The target was a Cupin type-2 domain-containing protein from Pseudomonadota.

Target sequence: MLKFYPRAFPDPGVTRQVLSERPELMVVSFSFEEGAEGKLHDHPHIQSTYVKAGRFRFQVADETFDVGPGDSFVIPSGARHGCVCLEQGELIDTFTPRRDDFLQGA

Starting antibody Fv, with the heavy chain (HC) and light chain (LC) each numbered sequentially: VH: EVQLVESGGGLVQPGGSLRLSCAASGYTYNNYAIHWVRQAPGKGLEWVGMIVPRDGATRFNPNFKDRFTISADTSKNTAYLQMNSLRAEDTAVYYCATRGGLPLTFAYWGQGTLVTVSS VL: DIQMTQSPSSLSASVGDRVTITCKSSQSLYSEFLDINKLAWYQQKPGKAPKLLIYWASKLQSGVPSRFSGSGSGTDFTLTISSLQPEDFATYYCQQYYDEPATFGQGTKVEIK

The two are predicted to dock like this:
Amino acid sequence: MLKFYPRAFPDPGVTRQVLSERPELMVVSFSFEEGAEGKLHDHPHIQSTYVKAGRFRFQVADETFDVGPGDSFVIPSGARHGCVCLEQGELIDTFTPRRDDFLQGA
Amino acid sequence: EVQLVESGGGLVQPGGSLRLSCAASGYTYNNYAIHWVRQAPGKGLEWVGMIVPRDGATRFNPNFKDRFTISADTSKNTAYLQMNSLRAEDTAVYYCATRGGLPLTFAYWGQGTLVTVSS
Amino acid sequence: DIQMTQSPSSLSASVGDRVTITCKSSQSLYSEFLDINKLAWYQQKPGKAPKLLIYWASKLQSGVPSRFSGSGSGTDFTLTISSLQPEDFATYYCQQYYDEPATFGQGTKVEIK
């Protein structure tokens, strides 16, 4: 049975929605308007990012690189990372373990 | 040629309700947020909230929580601001606006529609 | 919320004058990743919608005369009109778009002397 999660707005021009989750694994959609920034941050969760649409510039630790539809990469635990949307798009992020902070109202 | 046209303003009594419309043309409507910004007479600008028409996602300035809602009809390229429990301090010109390539910057504005809340 | 404070609230000037308006934010608007400041400036004439002049604190919007310029970083920003023209008598607003909600300065009215 599909479960539908509420939308959240972590940064200007960025919409987050959990798609599926269990304690070990979470899949999340992030929709970006062109020019929107996912501000630099870190977390202990391992993150796999898949570009569903658009074009993005990422910084992961000391590396900066551009990605487009179909590209995927892993952000290790604790690595600082952020992005900017170069062409309106959507990222599908998978986290292990689950981001419990995405399941709380505030 | 992005164009935004507001309508639905007018005189309303305190406690009343009013729905404003923002008709949009000249760009890909479904992909960009439509924002509402108001300006009380002789006062500055205040962001009310926004909607992304493609998925209906909305965000509000906390000052308007529970009294205002924003919706969209993508078949008509129109966003709506539903205002309930109106107060005298809600008297303002209400603008809709959209970005010029950056989120929360407002490159394109409608002409505004006046809402007057008075006994 | 990020508070935006403009100075002065109003000023009187003559055509040809250099005009400077300042804007201070309650926290930094600087994006380390993008190396830009998320600040915009708008012009508004009576009975009209605001018009975007400057974004990224210093980048001129297309179609805006070059006598307008923006500067500053972090929390302190300046709009300059190098040689005031008759059409420049208006109210000017700064706006941050670093975080939601978007917030504006209270405005600076520029009047003809």
């Amino acid at each position: 049975m599909l479960k539908f999660y509420p939308r959240a707005f972590p940064d200007p021009g960025v919409t987050r929605q959990v798609l599926s989750e269990r304690p070990e694994l979470m899949v999340v959609s992030f929709s970006f308007e062109e020019g929107a920034e996912g501000k630099l941050h870190d977390h202990p969760h391992i993150q796999s990012t898949y570009v569903k649409a658009g074009r993005f510039r990422f910084q992961v630790a000391d590396e900066t690189f551009d990605v487009g539809p179909g590209d995927s990469f892993v952000i290790p635990s604790g690595a600082r990372h952020g992005c900017v949307c170069l062409e309106q798009g959507e990222l599908i992020d998978t986290f292990t373990p689950r981001r419990d902070d995405f399941l709380q109202g505030a | 040629e992005v164009q935004l046209v507001e309508s639905g303003g007018g005189l309303v009594q305190p406690g009343g309700s009013l729905r404003l419309s923002c008709a949009a043309s000249g760009y890909t409507y479904n992909n960009y947020a439509i924002h509402w910004v108001r300006q009380a007479p002789g006062k500055g600008l205040e962001w009310v909230g926004m909607i992304v028409p493609r998925d209906g996602a909305t965000r509000f300035n906390p000052n308007f929580k529970d009294r205002f809602t924003i919706s969209a009809d993508t078949s008509k390229n129109t966003a709506y601001l539903q205002m309930n429990s109106l107060r005298a301090e809600d008297t303002a010109v209400y603008y809709c606006a959209t970005r010029g390539g950056l989120p929360l910057t407002f490159a394109y504005w409608g002409q505004g529609t006046l809402v007057t809340v008075s006994s | 919320d990020i508070q935006m404070t403009q100075s002065p609230s109003s000023l009187s000037a003559s055509v040809g004058d250099r005009v400077t308006i300042t804007c201070k934010s309650s926290q930094s608007l600087y994006s380390e990743f993008l190396d830009i400041n998320k600040l915009a400036w708008y012009q508004q004439k009576p009975g009209k919608a605001p018009k975007l002049l400057i974004y990224w604190a210093s980048k001129l919007q297309s179609g805006v005369p070059s006598r307008f310029s923006g500067s500053g970083s972090g929390t302190d920003f300046t709009l300059t009109i190098s040689s005031l023209q008759p059409e420049d008598f208006a109210t000017y607003y700064c706006q941050q778009y670093y975080d939601e909600p978007a917030t504006f300065g209270q405005g600076t009215k520029v009047e003809i002397k």

All structures and effects described here were computed, and none was confirmed by experiment.

## Design 1: CDR-H3 and CDR-L3

HC L104→G / LC Y97→R was predicted to destabilize the complex greatly relative to the starting design. HC L104 had packed against target P12, which LC Y97 only grazed. The variant could not be placed reliably on the target. Removing a nonpolar contact and adding a charge beside the proline were both plausible causes.

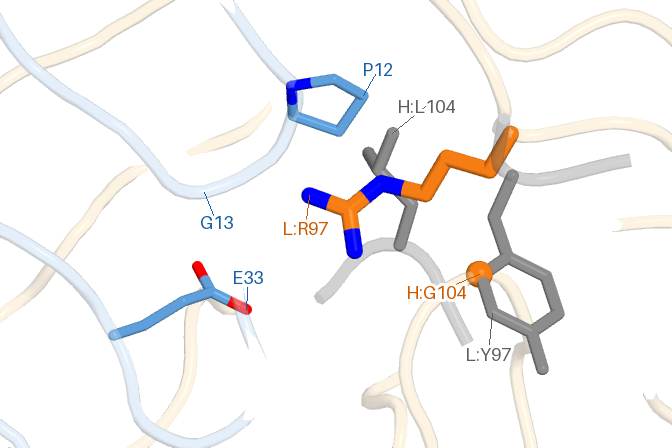
LC Y97→R / HC L104→G near target P12, G13 and E33, with old side chains gray, new ones orange and target residues blue. In every panel, a dashed line is a polar contact in that particular model; the discussion ignores those that don't recur across predictions.

## Design 2: CDR-H2 and CDR-L1

HC R59→L / LC K38→Y gave a predicted gain and became the current lead. At HC 59, leucine gave up a hydrogen bond to the backbone of target F9 but still packed against that residue, a reasonable match for its aromatic ring. At LC 38, a salt bridge with target E37 became a hydrogen bond, and tyrosine added packing against target K39. HC A57 also gained contact with target R7.

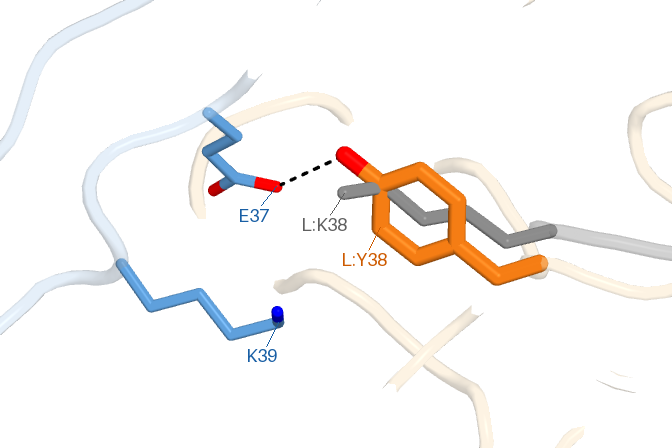
LC K38→Y with target E37 and K39.

## Design 3: CDR-H2 and CDR-L1

HC T58→S / LC Y38→F produced a large predicted loss against the current lead. HC 58 remained marginal to target F9. LC F38 packed against target E37 instead of hydrogen bonding to it and lost target K39, which formed a salt bridge with LC D99. The contacts did not establish whether the missing hydroxyl or a subtler effect on the HC loop was responsible.

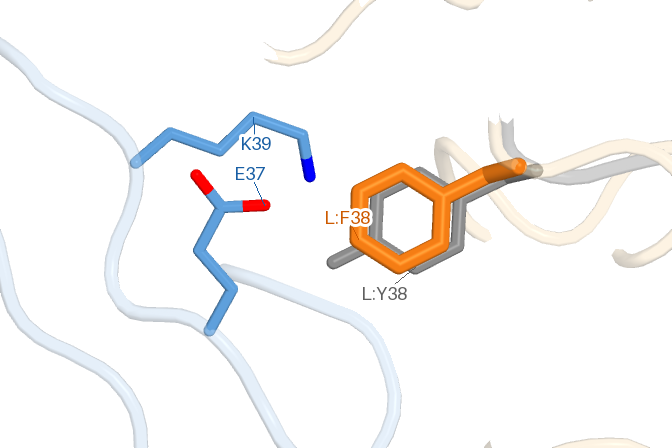
LC Y38→F beside target E37 and K39.

## Design 4: CDR-L1

LC F33→I / LC L34→G was predicted to be deleterious. Isoleucine covered the same target patch as phenylalanine: L40, R57, Q59 and G82 to V84. Glycine lost the leucine's packing against target E37 and V84, and several HC contacts shifted. Lost packing and a more flexible loop may have contributed.

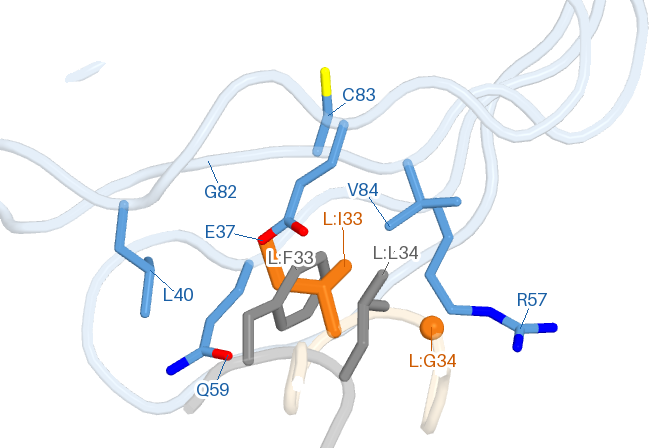
LC F33→I / LC L34→G with target E37, L40, R57, Q59 and G82 to V84.

## Design 5: CDR-H2 and CDR-L1

HC R54→K / LC L34→F was predicted to destabilize the complex strongly. HC 54 lost only a glancing contact with target Q88, while LC F34 met target E37 and V84 as leucine had. The rigid ring may have fitted less well, but the contacts did not explain so large an effect.

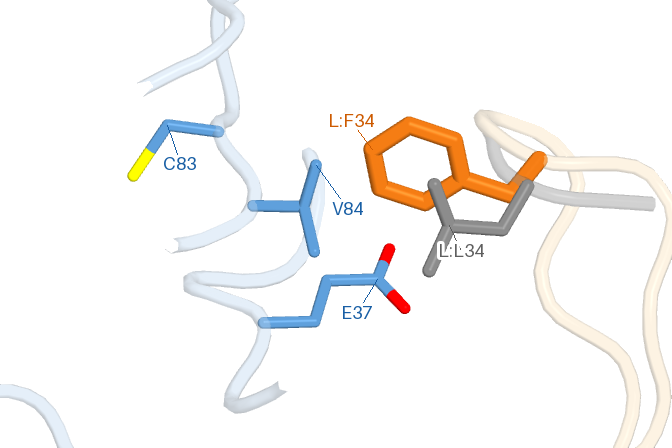
LC L34→F with target E37, C83 and V84.

## Design 6: CDR-H2 and CDR-L3

HC D55→W / LC E100→R was predicted to be beneficial, and both edits entered the current lead. Tryptophan gave up a salt bridge with target R7 but still packed against it, and its broad ring also reached target T15 and S31. LC R100 kept contact with target P12, added F9 and D11, and hydrogen bonded to the F9 backbone. HC R99 regained its starting bonds to target E33 and E34. Wider coverage of this region, from either edit, may have explained the gain.

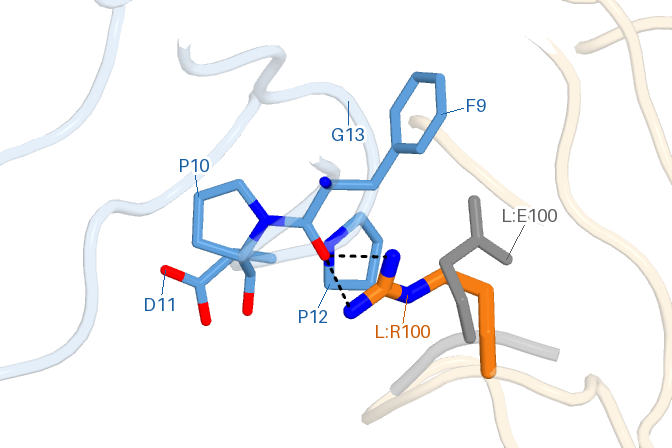
LC E100→R along target F9 to G13.

## Design 7: CDR-H3 and CDR-L3

HC L104→F / LC R100→S was predicted to stabilize the complex further and became the current lead. HC F104 kept the packing against target P12, and HC L102 recovered contact with target G35. Serine shed the arginine's contacts, apart from a faint one with target P12, so these were dispensable in this combination. Aromatic rings often pair well with proline, which may have favored HC F104.

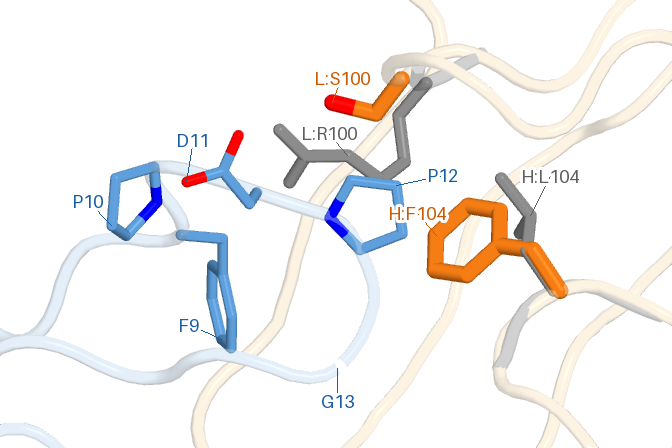
LC R100→S / HC L104→F around target F9 to G13.

## Design 8: CDR-H1 and CDR-L1

HC N31→Q / LC F33→Y resulted in a predicted loss. HC 31 still lay against target Q88. LC Y33 retained most of the phenylalanine's contacts, added target E37, and exchanged packing against target R57 for a hydrogen bond to its backbone. That bond may not have repaid the cost of burying a hydroxyl, although the longer HC side chain could also have mattered.

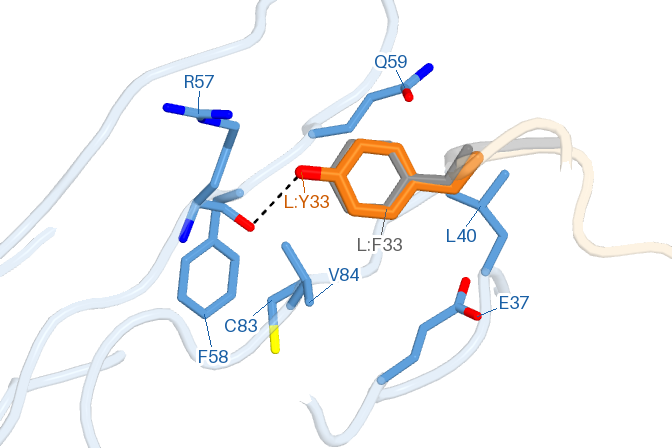
LC F33→Y among target E37, L40, R57 to Q59, C83 and V84.

## Design 9: CDR-H3 and CDR-L3

HC G101→E / LC Y98→L was predicted to be neutral and was not carried forward. HC 101 stayed at the fringe of target E34. LC L98 preserved both the packing and the hydrogen bond with target K39, while LC Y38 shifted its packing from target K39 to E37. The bond used the LC 98 backbone, which probably made the side chain replaceable.

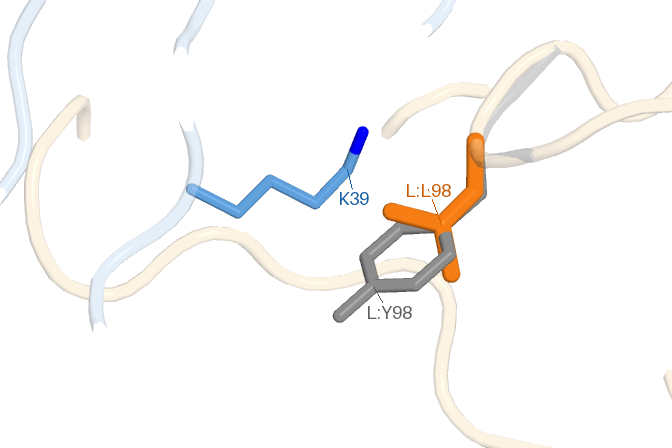
LC Y98→L next to target K39.

## Design 10: CDR-H3 and CDR-L1

HC F104→L / LC F33→E was predicted to be strongly deleterious. No dependable binding arrangement emerged, so the new contacts were unknown. Leucine at HC 104 had packed against target P12 in earlier leads. Suspicion therefore fell more on LC E33, which brought a charge to the largely nonpolar patch around target L40, C83 and V84.

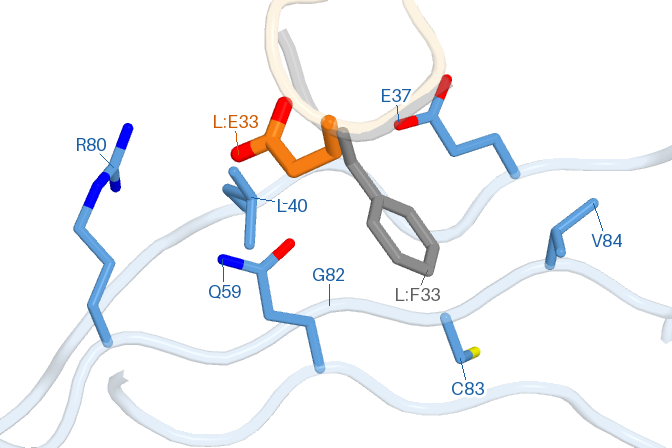
LC F33→E, overlaid on the current lead's pose, with target E37, L40, Q59, R80 and G82 to V84.

## Design 11: CDR-H1 and CDR-H2

With HC Y32→R / HC A57→S came a predicted loss. Tyrosine had packed against target E33, whereas arginine scarcely reached it despite its complementary charge. Serine kept the alanine's contacts with target R7 and F9, but its hydroxyl may have suited the aromatic neighbor poorly.

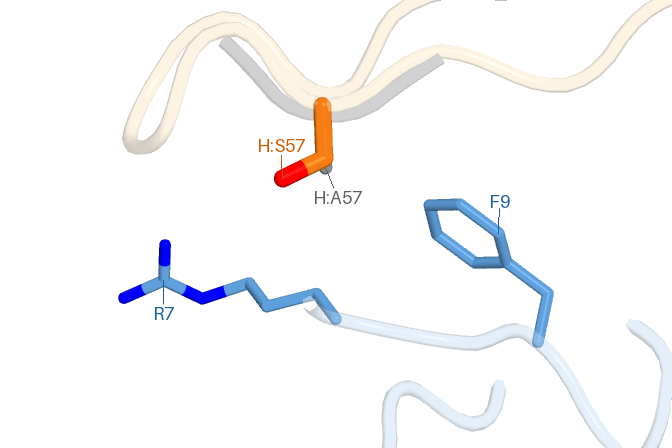
HC A57→S with target R7 and F9.

## Design 12: CDR-H2 and CDR-H3

HC L59→Y / HC R99→K was predicted to destabilize the complex severely. HC 59 stayed against target F9. Lysine kept the positive charge but lost both the salt bridge with target E33 and the hydrogen bond to the target E34 backbone. HC P103 also left target P12, G13 and A36, with HC F104 taking up the last two. Arginine's branched guanidinium group may thus have helped position CDR-H3.

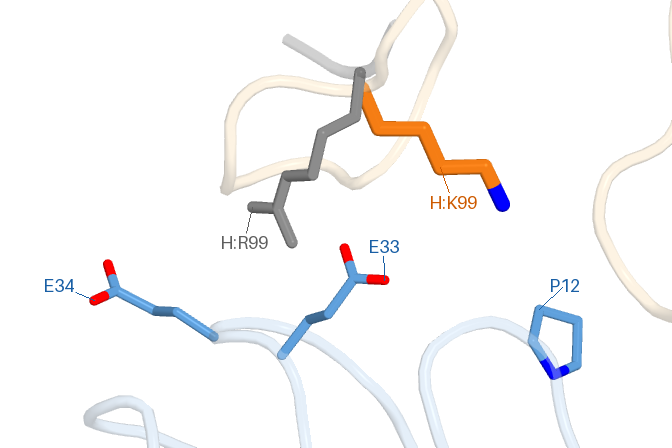
HC R99→K near target P12, E33 and E34.

## Design 13: CDR-L1

LC F33→L / LC Y38→D left predicted stability about unchanged, and the current lead was retained. Leucine kept target L40, Q59 and C83 and traded R57 and V84 for E37 and G82. Aspartate lost the tyrosine's contacts and placed a like charge near target E37. A new salt bridge between LC E32 and target R80 may have compensated.

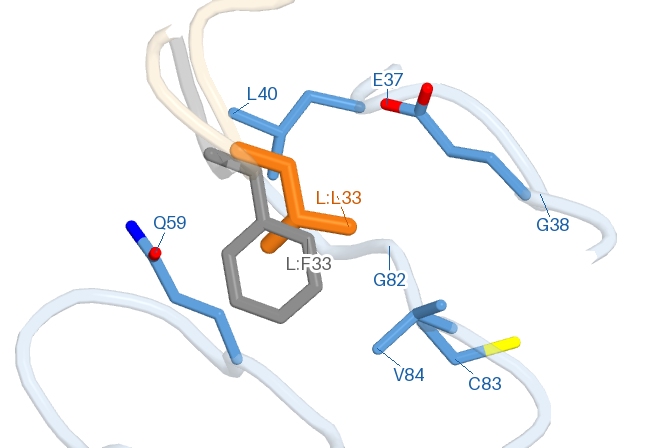
LC F33→L among target E37, G38, L40, Q59 and G82 to V84.

## Design 14: CDR-H2 and CDR-L1

HC W55→D / LC S31→N gave a large predicted loss. Aspartate surrendered the tryptophan's packing against target R7 and T15 without restoring the original salt bridge. LC N31 still hydrogen bonded to target E37. HC Y32, HC V52 and LC F33 lost target E33, F9 and R57, respectively, suggesting a looser fit across both chains.

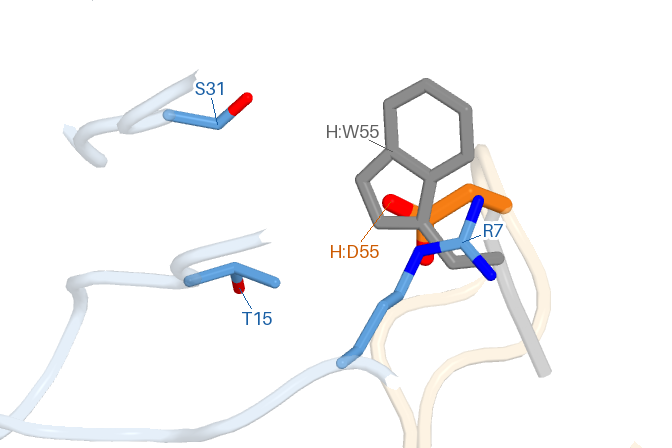
HC W55→D with target R7, T15 and S31.

## Design 15: CDR-H2 and CDR-L1

HC L59→E / LC S31→N was predicted to be highly deleterious. Both positions kept their partners, target F9 and E37, but LC F33 lost target R57 and V84. A carboxylate against the target's aromatic ring, displacement of CDR-L1 by the larger asparagine, or both could have been responsible.

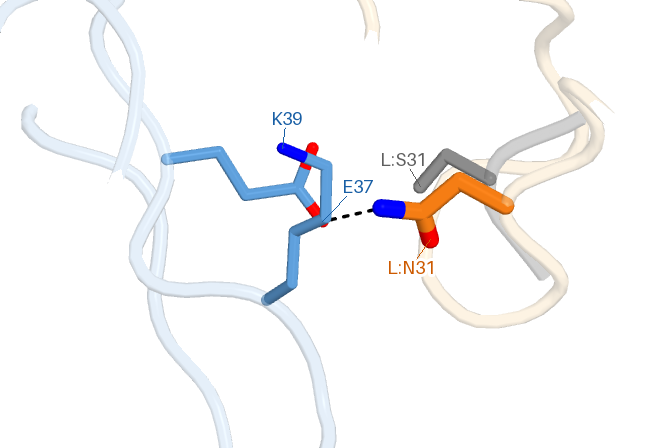
LC S31→N beside target E37 and K39.

## Design 16: CDR-L1 and CDR-L3

For LC Y38→N / LC D99→R, the predicted effect was neutral, and neither edit was kept. Asparagine lost the hydrogen bond to target E37 and the packing against target K39. LC 99 remained peripheral to target P12 despite the charge reversal. As in design 13, the tyrosine's contacts appeared dispensable, so the missing hydrogen bond alone was unlikely to explain design 3.

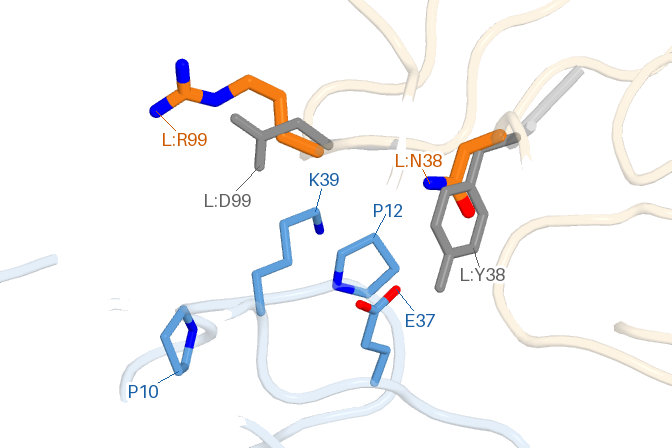
LC Y38→N / LC D99→R with target P10, P12, E37 and K39.

## Design 17: CDR-H1 and CDR-L3

HC A33→M / LC D99→Y led to a steep predicted loss. Methionine reached target F9 and G13, but its backbone no longer hydrogen bonded to target E33. LC Y99 took over target K39 from LC Y38, while HC N31 and HC L102 lost target Q88 and G35, respectively. The added bulk seemed to displace existing contacts.

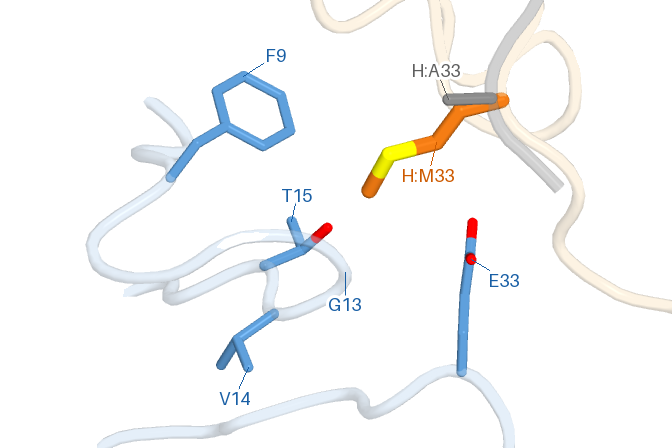
HC A33→M among target F9, G13 to T15 and E33.

## Design 18: CDR-L1

LC S31→N / LC L34→N was predicted to destabilize the complex greatly. Both asparagines hydrogen bonded to target E37, but the leucine's packing against target E37 and V84 disappeared. LC F33 also lost target R57, and LC Y38 lost target K39. The extra polar bond apparently did not make up for the lost packing.

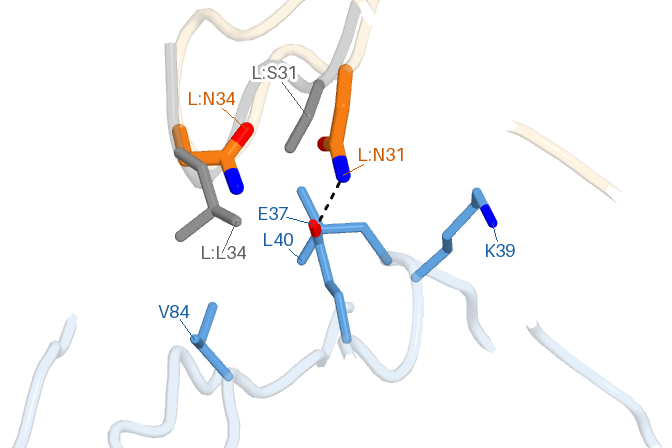
LC L34→N / LC S31→N with target E37, K39, L40 and V84.

## The final design and what the predictions favored

Design 7 was the best overall, with a large predicted gain over the start. It carried HC D55→W / HC R59→L / HC L104→F / LC K38→Y / LC E100→S.

Final sequence: VH: EVQLVESGGGLVQPGGSLRLSCAASGYTYNNYAIHWVRQAPGKGLEWVGMIVPRWGATLFNPNFKDRFTISADTSKNTAYLQMNSLRAEDTAVYYCATRGGLPFTFAYWGQGTLVTVSS VL: DIQMTQSPSSLSASVGDRVTITCKSSQSLYSEFLDINYLAWYQQKPGKAPKLLIYWASKLQSGVPSRFSGSGSGTDFTLTISSLQPEDFATYYCQQYYDSPATFGQGTKVEIK

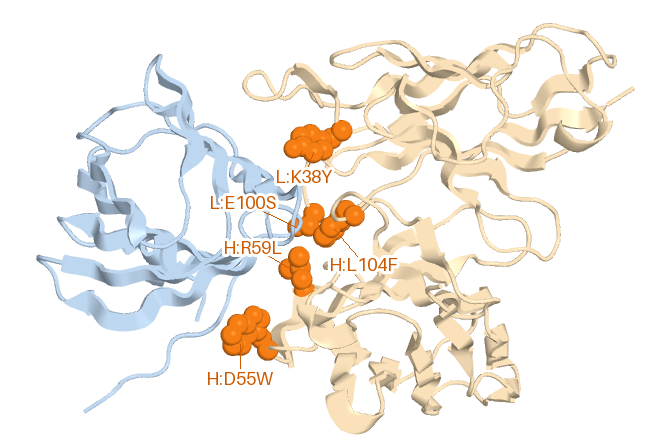
The final complex, with the target pale blue, the binder pale orange and side chains that differ from the start as orange spheres.

Because edits came in pairs, preferences at single positions remained inferences. Along target R7 to T15, the predictions favored nonpolar coverage: tryptophan at HC 55 against R7 and T15, HC M50, V52, A57 and L59 around F9, and HC P103 and an aromatic HC 104 against P12. At target E33 and E34, they favored arginine at HC 99, supported by HC Y32 and a small HC A33.

In CDR-L1, the predictions favored phenylalanine or leucine at LC 33 against target L40 and C83, leucine at LC 34 against target V84, and serine at LC 31 bonded to target E37. LC 38, LC 98 to 100 and HC 101 each accepted some substitutions.

The predictions disfavored designs with glycine at HC 104 or LC 34, acidic residues at HC 55, HC 59 or LC 33, lysine at HC 99, or added bulk at HC 33. Phenylalanine at LC 34 or LC 38 also accompanied large predicted losses, as did asparagine at LC 31 every time it appeared, even though its hydrogen bond survived.